# Mutating a minibinder against quinol monooxygenase YgiN

The target is quinol monooxygenase YgiN from Motilibacter peucedani.

Target sequence: MRFSLVSDAAAAEFDDLLSAALPGVEADEPGTLVYLVHRVADPLERVVTAVYADAAAHETHNARPGMAALLARLPELTSSVLVEEHSSVTGFAHLPAKELV

Starting minibinder: NPYPEILRLIRQSLRAMARKVARQLEQTSDPEERAEYRDEFREVLRTVKDHLEEFKDRLPDDDPQKQRAKELLKEVEEMLAAVQ

Here is the predicted structure of the unmutated complex.
């Protein structure tokens, strides 16, 4: 997803909302394989990359108690949202060096 | 336009949560646990309702997103009635 934020304050609130939510996602959702929030060259834009193991994992993520409330805040913070859904055909991921026993 | 996508995502999340609560209630007979599951969903619905009402009220009367927000609010009200 790509978000265009309406102001520096809106971008800060967006970042705060995600920073507050993501530790719970990481702890509770092993099926949410990737969830990354990216800065781009424009300081008022964010890109979110999410990868789910399957449709059930996506359903579990969508059912988080705070998810709808977070989403309901976004109309006030954003001027544009682009959503693209992708299905993988091929690829791989190299994990970070901290992947030890 | 952010509003159609955001409203769709909100609806998807609320429906996913409704399905989860329905499953929890099917699996649990303890009245206190059942009340906790309902209370949690009810609080989410109230929070979403408040944000959507504020969003809707800021839109011009001729903005098509105002009607879409009203339709989602109607679905939220129906969910509140169903959960008690």
């Amino acid at each position: 997803m790509r978000f265009s934020l309406v102001s520096d304050a809106a971008a800060a609130e967006f970042d705060d909302l995600l920073s507050a939510a993501l530790p719970g996602v990481e702890a509770d959702e092993p099926g949410t394989l990737v969830y990354l929030v990216h800065r781009v060259a424009d300081p008022l834009e964010r890109v979110v990359t999410a990868v789910y193991a399957d449709a059930a994992a996506h359903e579990t993520h969508n059912a988080r108690p705070g998810m709808a409330a977070l989403l309901a805040r976004l109309p006030e913070l954003t001027s544009s949202v682009l959503v693209e859904e992708h299905s993988s055909v091929t690829g791989f991921a190299h994990l970070p060096a901290k992947e030890l026993v | 336009n952010p509003y159609p996508e955001i409203l769709r995502l909100i609806r998807q999340s609320l429906r996913a949560m409704a399905r989860k609560v329905a499953r929890q209630l099917e699996q649990t007979s303890d009245p206190e646990e059942r009340a906790e599951y309902r209370d949690e969903f009810r609080e989410v619905l109230r929070t979403v309702k408040d944000h959507l009402e504020e969003f809707k009220d800021r839109l011009p009367d001729d903005d098509p997103q105002k009607q879409r927000a009203k339709e989602l609010l109607k679905e939220v009200e129906e969910m509140l009635a169903a959960v008690q």

All structures and binding effects described here are computed, not measured.

## 1. Phe55Gln

The starting design is the first incumbent, the best design so far. Its Phe55, in helix 2, rests against target Pro75. Replacing it with glutamine is predicted to boost binding.

Gln55 keeps the proline contact and adds hydrogen bonds to target Glu76 and the backbone of target Ala72. The amide probably satisfies polar groups that a phenyl ring can only cover. This mutant becomes the incumbent.

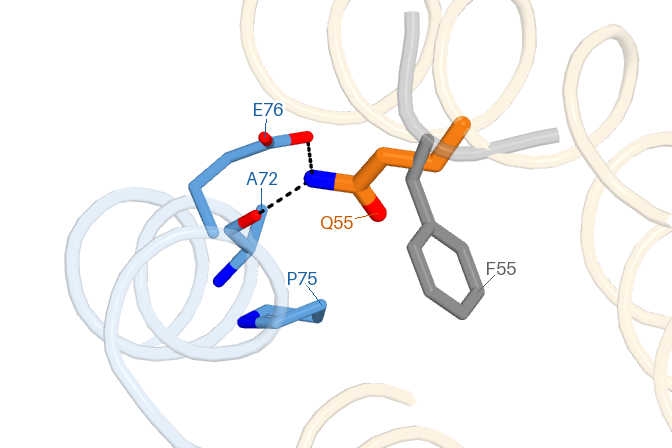
Phe55Gln beside target Ala72, Pro75 and Glu76, with the old side chain gray, the new one orange and the target's residues blue. Here and below, any dashes link polar atoms that lie close in one sampled model; the text goes by what most predictions agree on, which may be fewer bonds.

## 2. Tyr3Lys

Binder Tyr3, at the start of helix 1, also lies against target Pro75. With lysine here, the modelled interface deteriorates, and the incumbent stays.

Lys3 only grazes target Pro75 and Thr78. Binder Asn1 loses its backbone hydrogen bond to target Ser79, and binder Pro2 leaves target Thr78 and Ser79. Aromatic rings stack well on proline, so the tyrosine may steady this whole end of the helix.

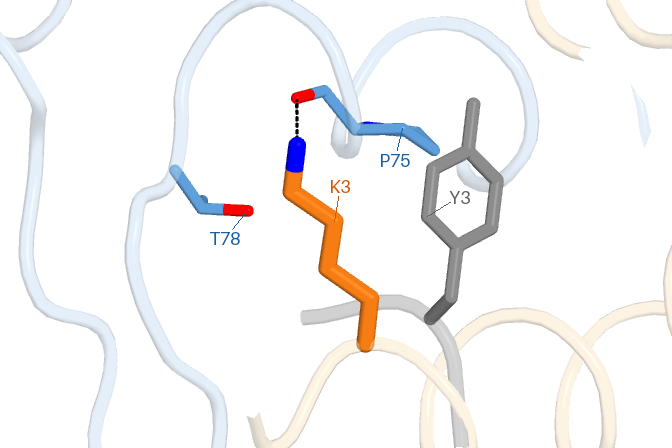
Tyr3Lys with target Pro75 and Thr78.

## 3. Met17Gln

Met17, further along binder helix 1, touches Pro65 in a target loop. The glutamine mutant outperforms the incumbent in silico and takes its place.

Gln17 lies against target Ala63 instead. Binder Pro2 gains contact with target Pro75, while binder Lys20 loses a hydrogen bond to the backbone of target Ala63. A polar side chain may suit the loop's edge, but these exchanges do not clearly explain the gain.

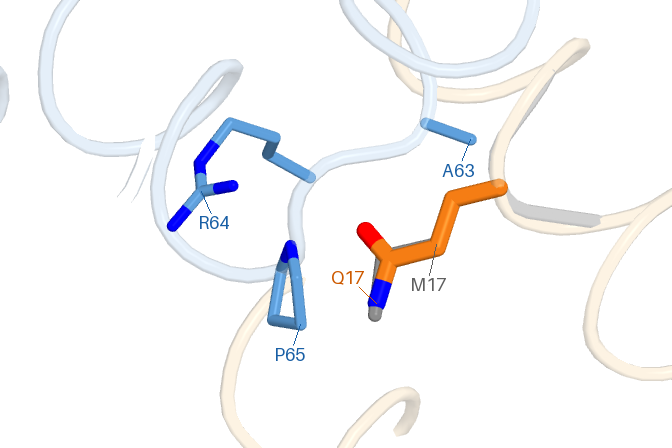
Met17Gln with target Ala63, Arg64 and Pro65.

## 4. Gln55His

Binder Gln55 touches target Pro75 and hydrogen-bonds to target Glu76 and the Ala72 backbone. The histidine mutant ranks lower and is set aside.

His55 retains the Pro75 contact and the bond to Glu76, but misses the Ala72 backbone. Binder Asn1 also loses its bond to target Ser79. Glutamine's flexible amide seems able to reach both partners where a rigid ring cannot.

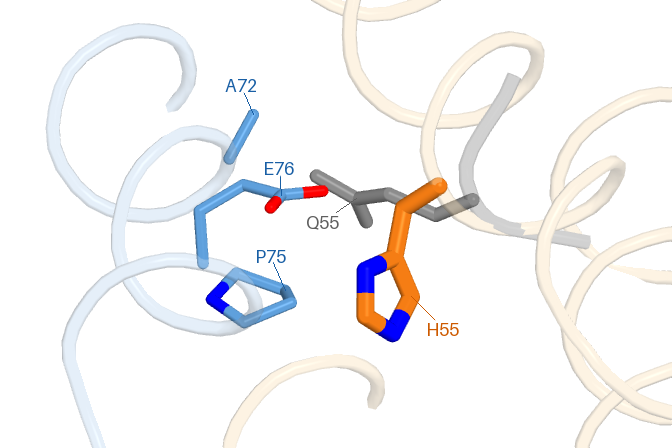
Gln55His with target Ala72, Pro75 and Glu76.

## 5. Glu43Asp

Glu43, in binder helix 2, has no lasting contact with the target. Shortening it to aspartate leaves predicted binding about the same, so the incumbent is retained.

Asp43 does not engage the target either. Keeping the charge at a position outside the interface plausibly gives the target little to respond to.

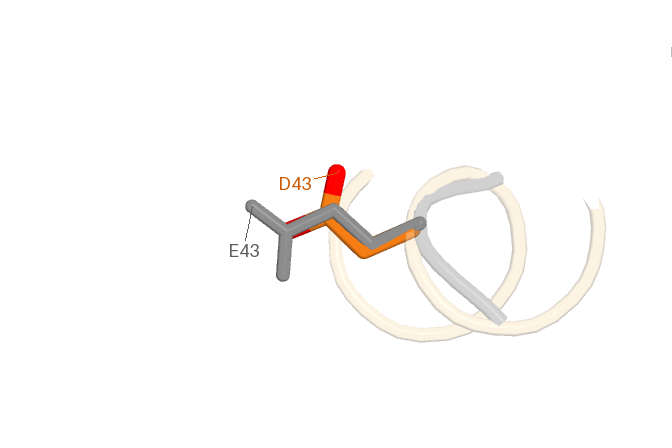
Glu43Asp, with no target residue close enough to be drawn.

## 6. Ile6Val + Ser13Gln + Arg19Gln

These mutations all fall in binder helix 1. Ile6 sits against target Leu74, Pro75 and Val81. Ser13 touches target Met67 and Ala68 and hydrogen-bonds to the backbones of Asn62 and Ala68, while Arg19 forms a salt bridge with target Glu59. The modelled interaction gets far weaker, and the mutant is dropped.

No reliable placement on the target emerges. Crowding at position 13, reduced hydrophobic bulk and the removed positive charge could each contribute, but their effects cannot be separated.

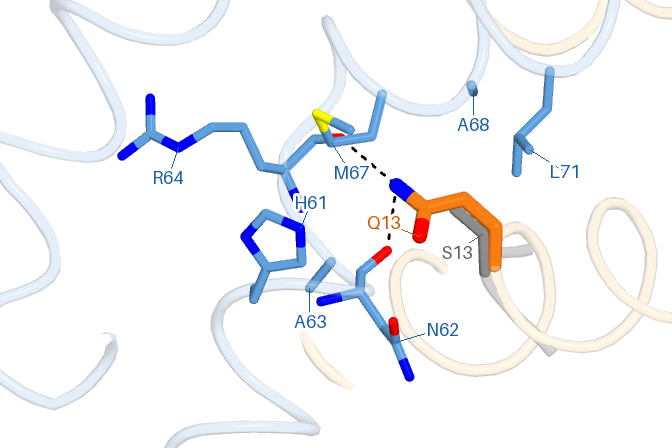
Ser13Gln among target residues including Asn62, Met67, Ala68 and Leu71.

## 7. Pro2Gly + Tyr3Phe + Arg58Met

Binder Pro2 touches target Pro75, Thr78, Ser79 and Ser80, and binder Tyr3 touches Pro75. In binder helix 2, Arg58 pairs with target Glu76. The combination underperforms in silico, leaving the incumbent in place.

Phe3 preserves the proline contact, but Gly2 merely skims the target strand and Met58 has no stable partner. Losing proline's rigid ring and the salt bridge are likely costs, although neither is tested alone.

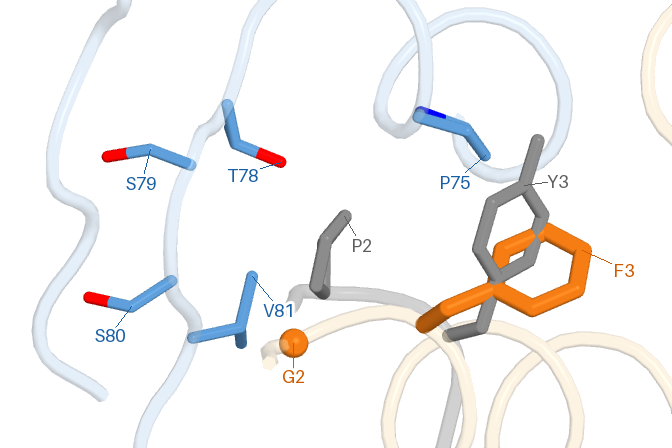
Pro2Gly + Tyr3Phe beside target Pro75, Thr78, Ser79, Ser80 and Val81.

## 8. Ala16Val

Ala16, in binder helix 1, nestles against target Asn62 and Ala63. Valine is predicted to diminish binding sharply and is not kept.

Val16 touches target Glu59 and Ala63, giving up Asn62. One helical turn away, binder Ser13 loses target Met67 and its hydrogen bond to the Ala68 backbone. The branched side chain probably disturbs a close fit between the two helices.

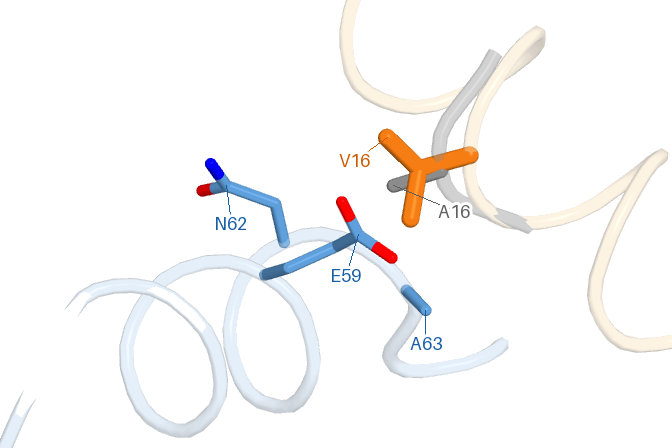
Ala16Val with target Glu59, Asn62 and Ala63.

## 9. Tyr3Asp

Here aspartate replaces the binder tyrosine that covers target Pro75. This mutant ranks below the incumbent and goes no further.

Asp3 touches target Val81 instead. Binder Asn1 moves its backbone hydrogen bond from target Ser79 to Pro75, and binder Pro2 again leaves target Thr78 and Ser79. Since both charges fare poorly at position 3, the missing ring is a likelier cause than the sign of the charge.

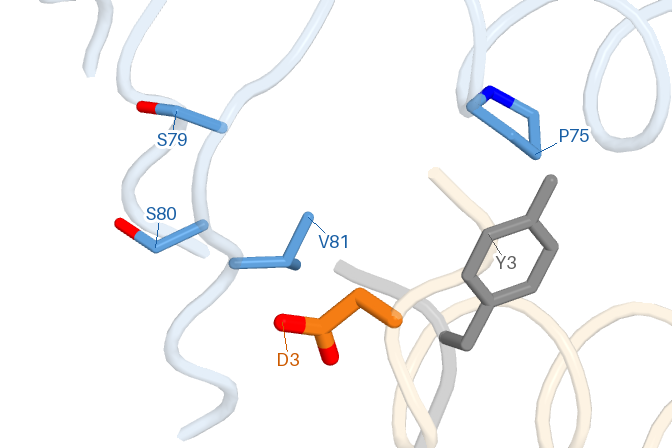
Tyr3Asp with target Pro75, Ser79, Ser80 and Val81.

## 10. Asn1Tyr

Asn1, just ahead of binder helix 1, makes a backbone-to-backbone hydrogen bond with target Ser79. With tyrosine, the modelled interface deteriorates badly, and the incumbent stands.

Tyr1 settles against target Pro75. The hydrogen bond disappears, and binder Pro2 loses target Pro75, Thr78 and Ser79. The bulky ring appears to pull the binder's N-terminus out of position, gaining its own contact at its neighbor's expense.

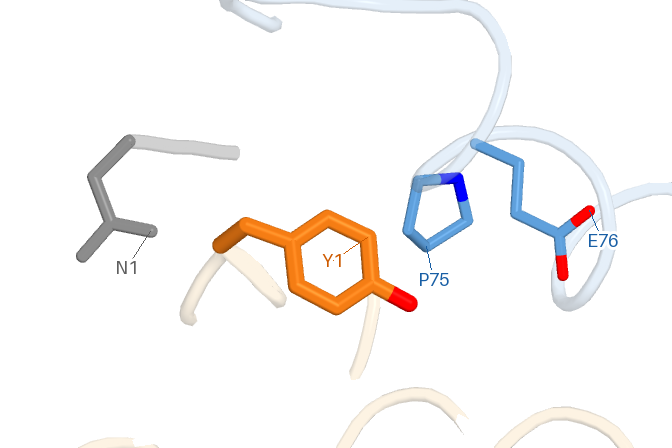
Asn1Tyr near target Pro75 and Glu76, with the old binder laid onto the new pose.

## 11. Val48Ala

Val48 reaches from binder helix 2 to target Ala68. When it is trimmed to alanine, the modelled interaction gets weaker, so valine stays.

Ala48 hardly reaches Ala68, and binder Ser13 loses both its packing and its hydrogen bond with that same target residue. New contacts from binder Gln17 to target Arg64 and Pro65 do not compensate. Valine likely helps enclose the small target alanine between the binder's helices.

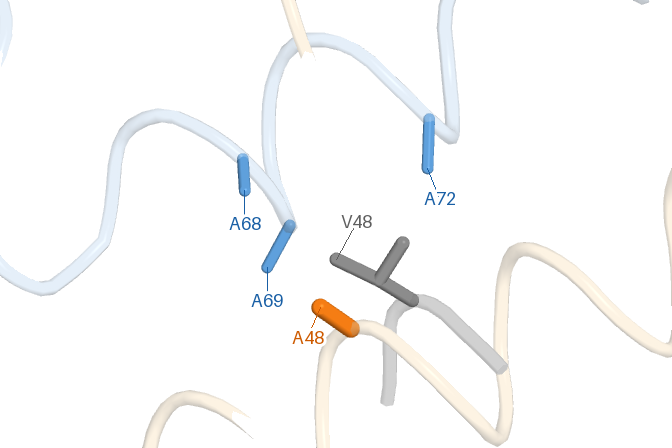
Val48Ala with target Ala68, Ala69 and Ala72.

## 12. Ser13Tyr

Binder Ser13 lies against target Met67 and Ala68, hydrogen-bonding to the Asn62 and Ala68 backbones. Tyrosine underperforms by a wide margin in silico and is discarded.

The binder has no dependable modelled position on the target. This single mutation shows that position 13 is sensitive in its own right. A serine so close to the target backbone presumably occupies a space too tight for an aromatic ring.

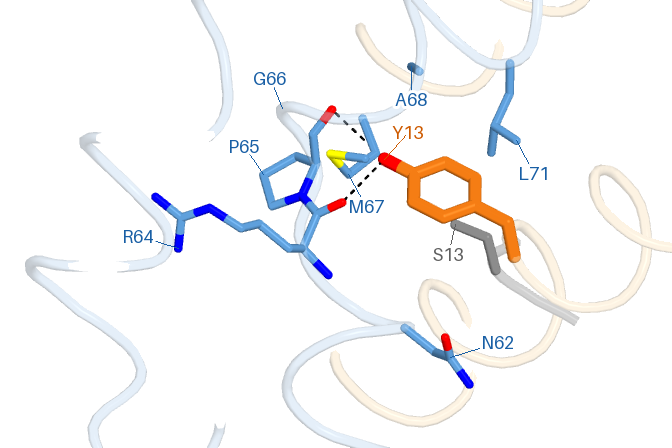
Ser13Tyr among target residues including Asn62, Met67, Ala68 and Leu71.

## 13. Ser13Thr + Lys20Arg + Arg58Leu

In the binder, Ser13 bonds to the target backbone, Lys20 touches target Ala63, and Arg58 forms a salt bridge with target Glu76. Together these mutations are predicted to diminish binding greatly, and none is adopted.

Thr13 still touches target Met67 and Ala68 but lacks serine's hydrogen bonds, and Leu58 offers no substitute for the salt bridge. Arg20 gains target Pro65 and a bond to the Ala63 backbone. The lost polar interactions may outweigh those gains, though no single mutation can be blamed.

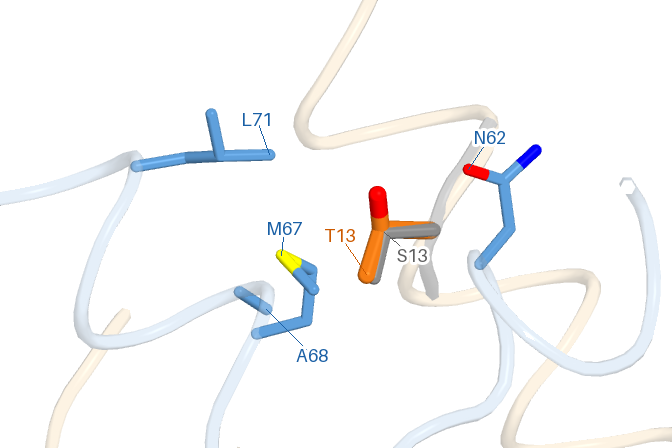
Ser13Thr with target Asn62, Met67, Ala68 and Leu71.

## 14. Asn1His + Ile6Val + Arg19Asn

Binder Asn1 bonds to target Ser79, binder Ile6 meets target Leu74, Pro75 and Val81, and binder Arg19 pairs with target Glu59. The mutant ranks lower, and the incumbent remains.

Val6 keeps isoleucine's partners, whereas His1 and Asn19 only brush theirs. The missing salt bridge is one plausible cost. Because Val6 still docks here, it is unlikely by itself to explain the loss of a reliable pose in mutant 6.

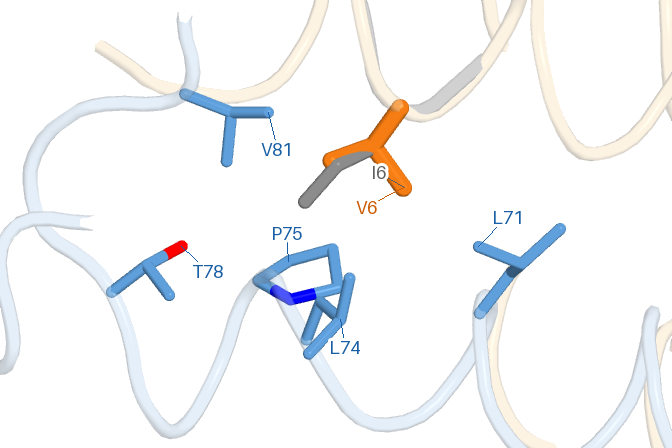
Ile6Val with target Leu71, Leu74, Pro75, Thr78 and Val81.

## 15. Asn1Ser + His51Glu + Ala69Ile

Binder Asn1 makes its backbone bond to target Ser79, and His51, in binder helix 2, touches target Ala72 and Arg73. The binder's own Ala69, in helix 3, makes no sustained target contact. The modelled interface improves, and this mutant becomes the incumbent.

Ser1 only grazes Ser79, so that hydrogen bond is dispensable in this combination. Glu51 keeps Ala72 but brings its negative charge near target Glu76, and Ile69 stays out of the interface. Elsewhere, binder Gln17 gains target Arg64 and Pro65, including a bond to the Arg64 backbone, while binder Ser13 loses its bond to target Ala68. The mutated residues' own contacts do not explain the gain, and none can take individual credit.

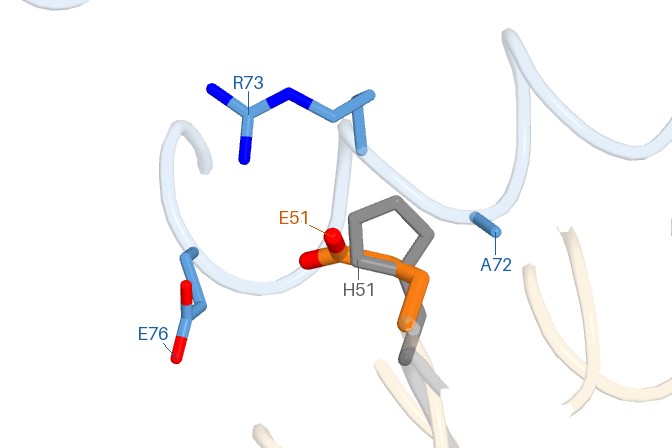
His51Glu with target Ala72, Arg73 and Glu76.

## 16. Ile10Gln

Ile10, in binder helix 1, presses against target Leu71 and Ala72. With glutamine, the modelled interaction gets much weaker, so isoleucine is retained.

Gln10 holds on to Leu71 but not Ala72, and binder Ser13 loses its packing against target Met67 and Ala68. A polar amide is probably a poor match for this hydrophobic patch, where it finds no hydrogen-bond partner on the target.

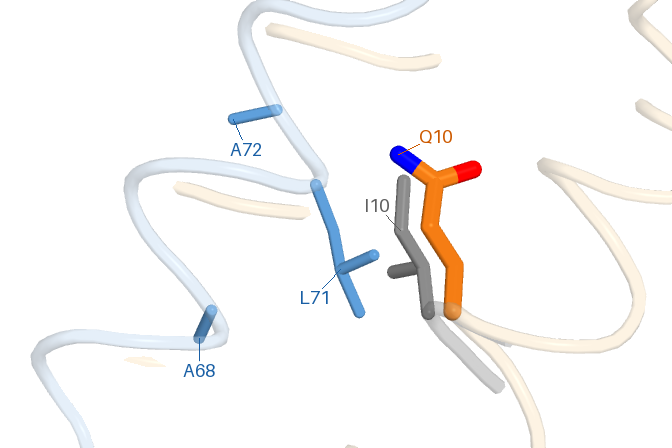
Ile10Gln with target Ala68, Leu71 and Ala72.

## 17. Ile10Val

The same binder isoleucine, resting on target Leu71 and Ala72, now becomes valine. The mutant ranks about level with the incumbent and does not replace it.

Val10 preserves both contacts, and binder Ser13 regains its bond to the backbone of target Ala68. Compared with glutamine, this suggests that hydrophobic character matters more here than exact side-chain length.

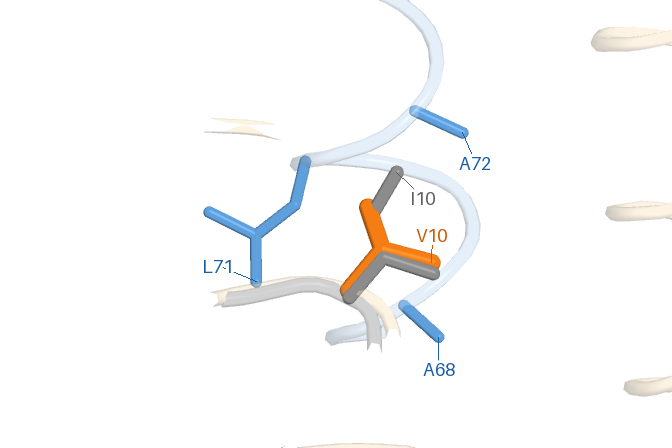
Ile10Val with target Ala68, Leu71 and Ala72.

## 18. Ile10Gln + Glu51Asp + Leu52Val

These binder positions surround target Ala72. Ile10 touches it and target Leu71, Glu51 touches it while lying near target Glu76, and Leu52 just reaches it. The mutant ranks far lower and is not carried forward.

The model yields no trustworthy binding arrangement. Ile10Gln is already very costly alone, making it a likely contributor. What the shorter side chains at 51 and 52 add remains unresolved.

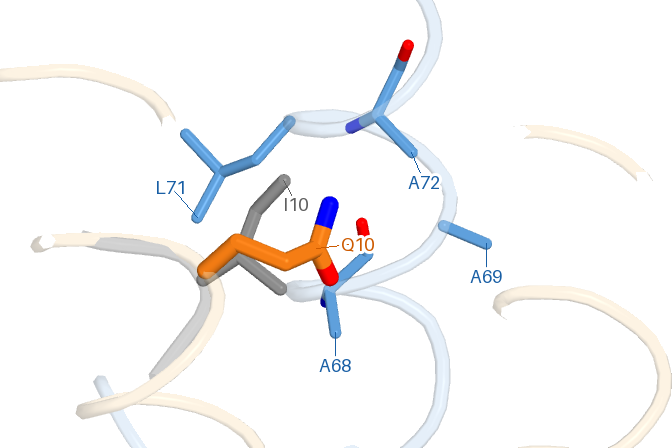
Ile10Gln with target Ala68, Ala69, Leu71 and Ala72, the mutant laid onto the earlier design's pose.

## 19. Tyr3Ile + Ser13Phe + Lys20Ser

Binder Tyr3 covers target Pro75, and binder Lys20 touches target Ala63. Between them, binder Ser13 meets target Met67 and Ala68 and bonds to the Asn62 backbone. This combination is predicted to diminish binding severely, and the incumbent holds.

Again the binder cannot be placed with confidence. Phe13 resembles the poorly tolerated Tyr13, so crowding is a reasonable inference, although the other mutations may contribute.

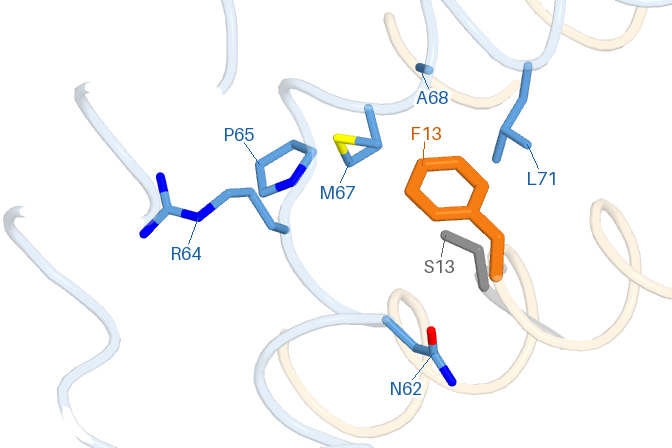
Ser13Phe among target residues including Asn62, Met67, Ala68 and Leu71.

## The overall best design

Mutant 15 is the best design, carrying Asn1Ser + Met17Gln + His51Glu + Phe55Gln + Ala69Ile relative to the start. It ranks far higher than the starting design, and its interface is predicted with confidence.

Final minibinder: SPYPEILRLIRQSLRAQARKVARQLEQTSDPEERAEYRDEFREVLRTVKDELEEQKDRLPDDDPQKQRIKELLKEVEEMLAAVQ

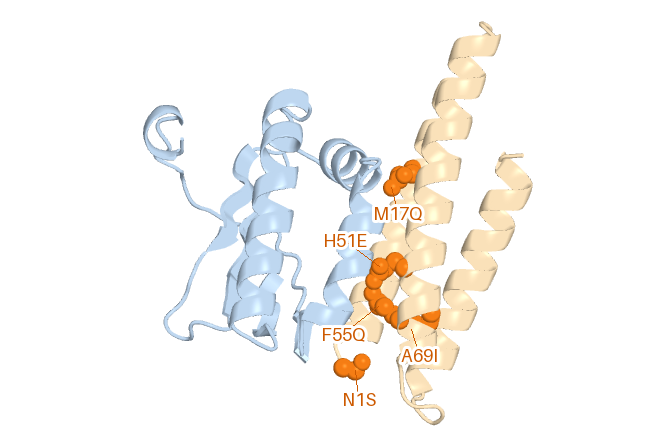
The whole final complex, with the target pale blue, the binder pale orange and the side chains that differ from the start as orange spheres.

## What this target wants from a binder

The predictions favor a binder whose helix 1 fits closely along the target, supported by helix 2. Binder Ile6, Leu9, Ile10, Leu14 and Val48 supply hydrophobic side chains for target Ala68, Leu71, Ala72, Leu74, Pro75 and Val81. Valine serves about as well as isoleucine at position 10. At the N-terminus, the favored pair is Pro2 and Tyr3, against target Pro75 and the residues just beyond it.

Where the binder approaches target Asn62, Ala63 and Ala68, the models prefer small residues: serine at 13 and alanine at 16. Glutamine suits positions 17 and 55, where it can hydrogen-bond to the backbones of target Arg64 and Ala72. Binder Arg19 and Arg58 complement target Glu59 and Glu76, though their value is only inferred from combined mutations.

The changes to avoid, on these predictions, are enlarging position 13 or 16, placing tyrosine at 1, putting a charge at 3, making 10 polar and shrinking 48 to alanine.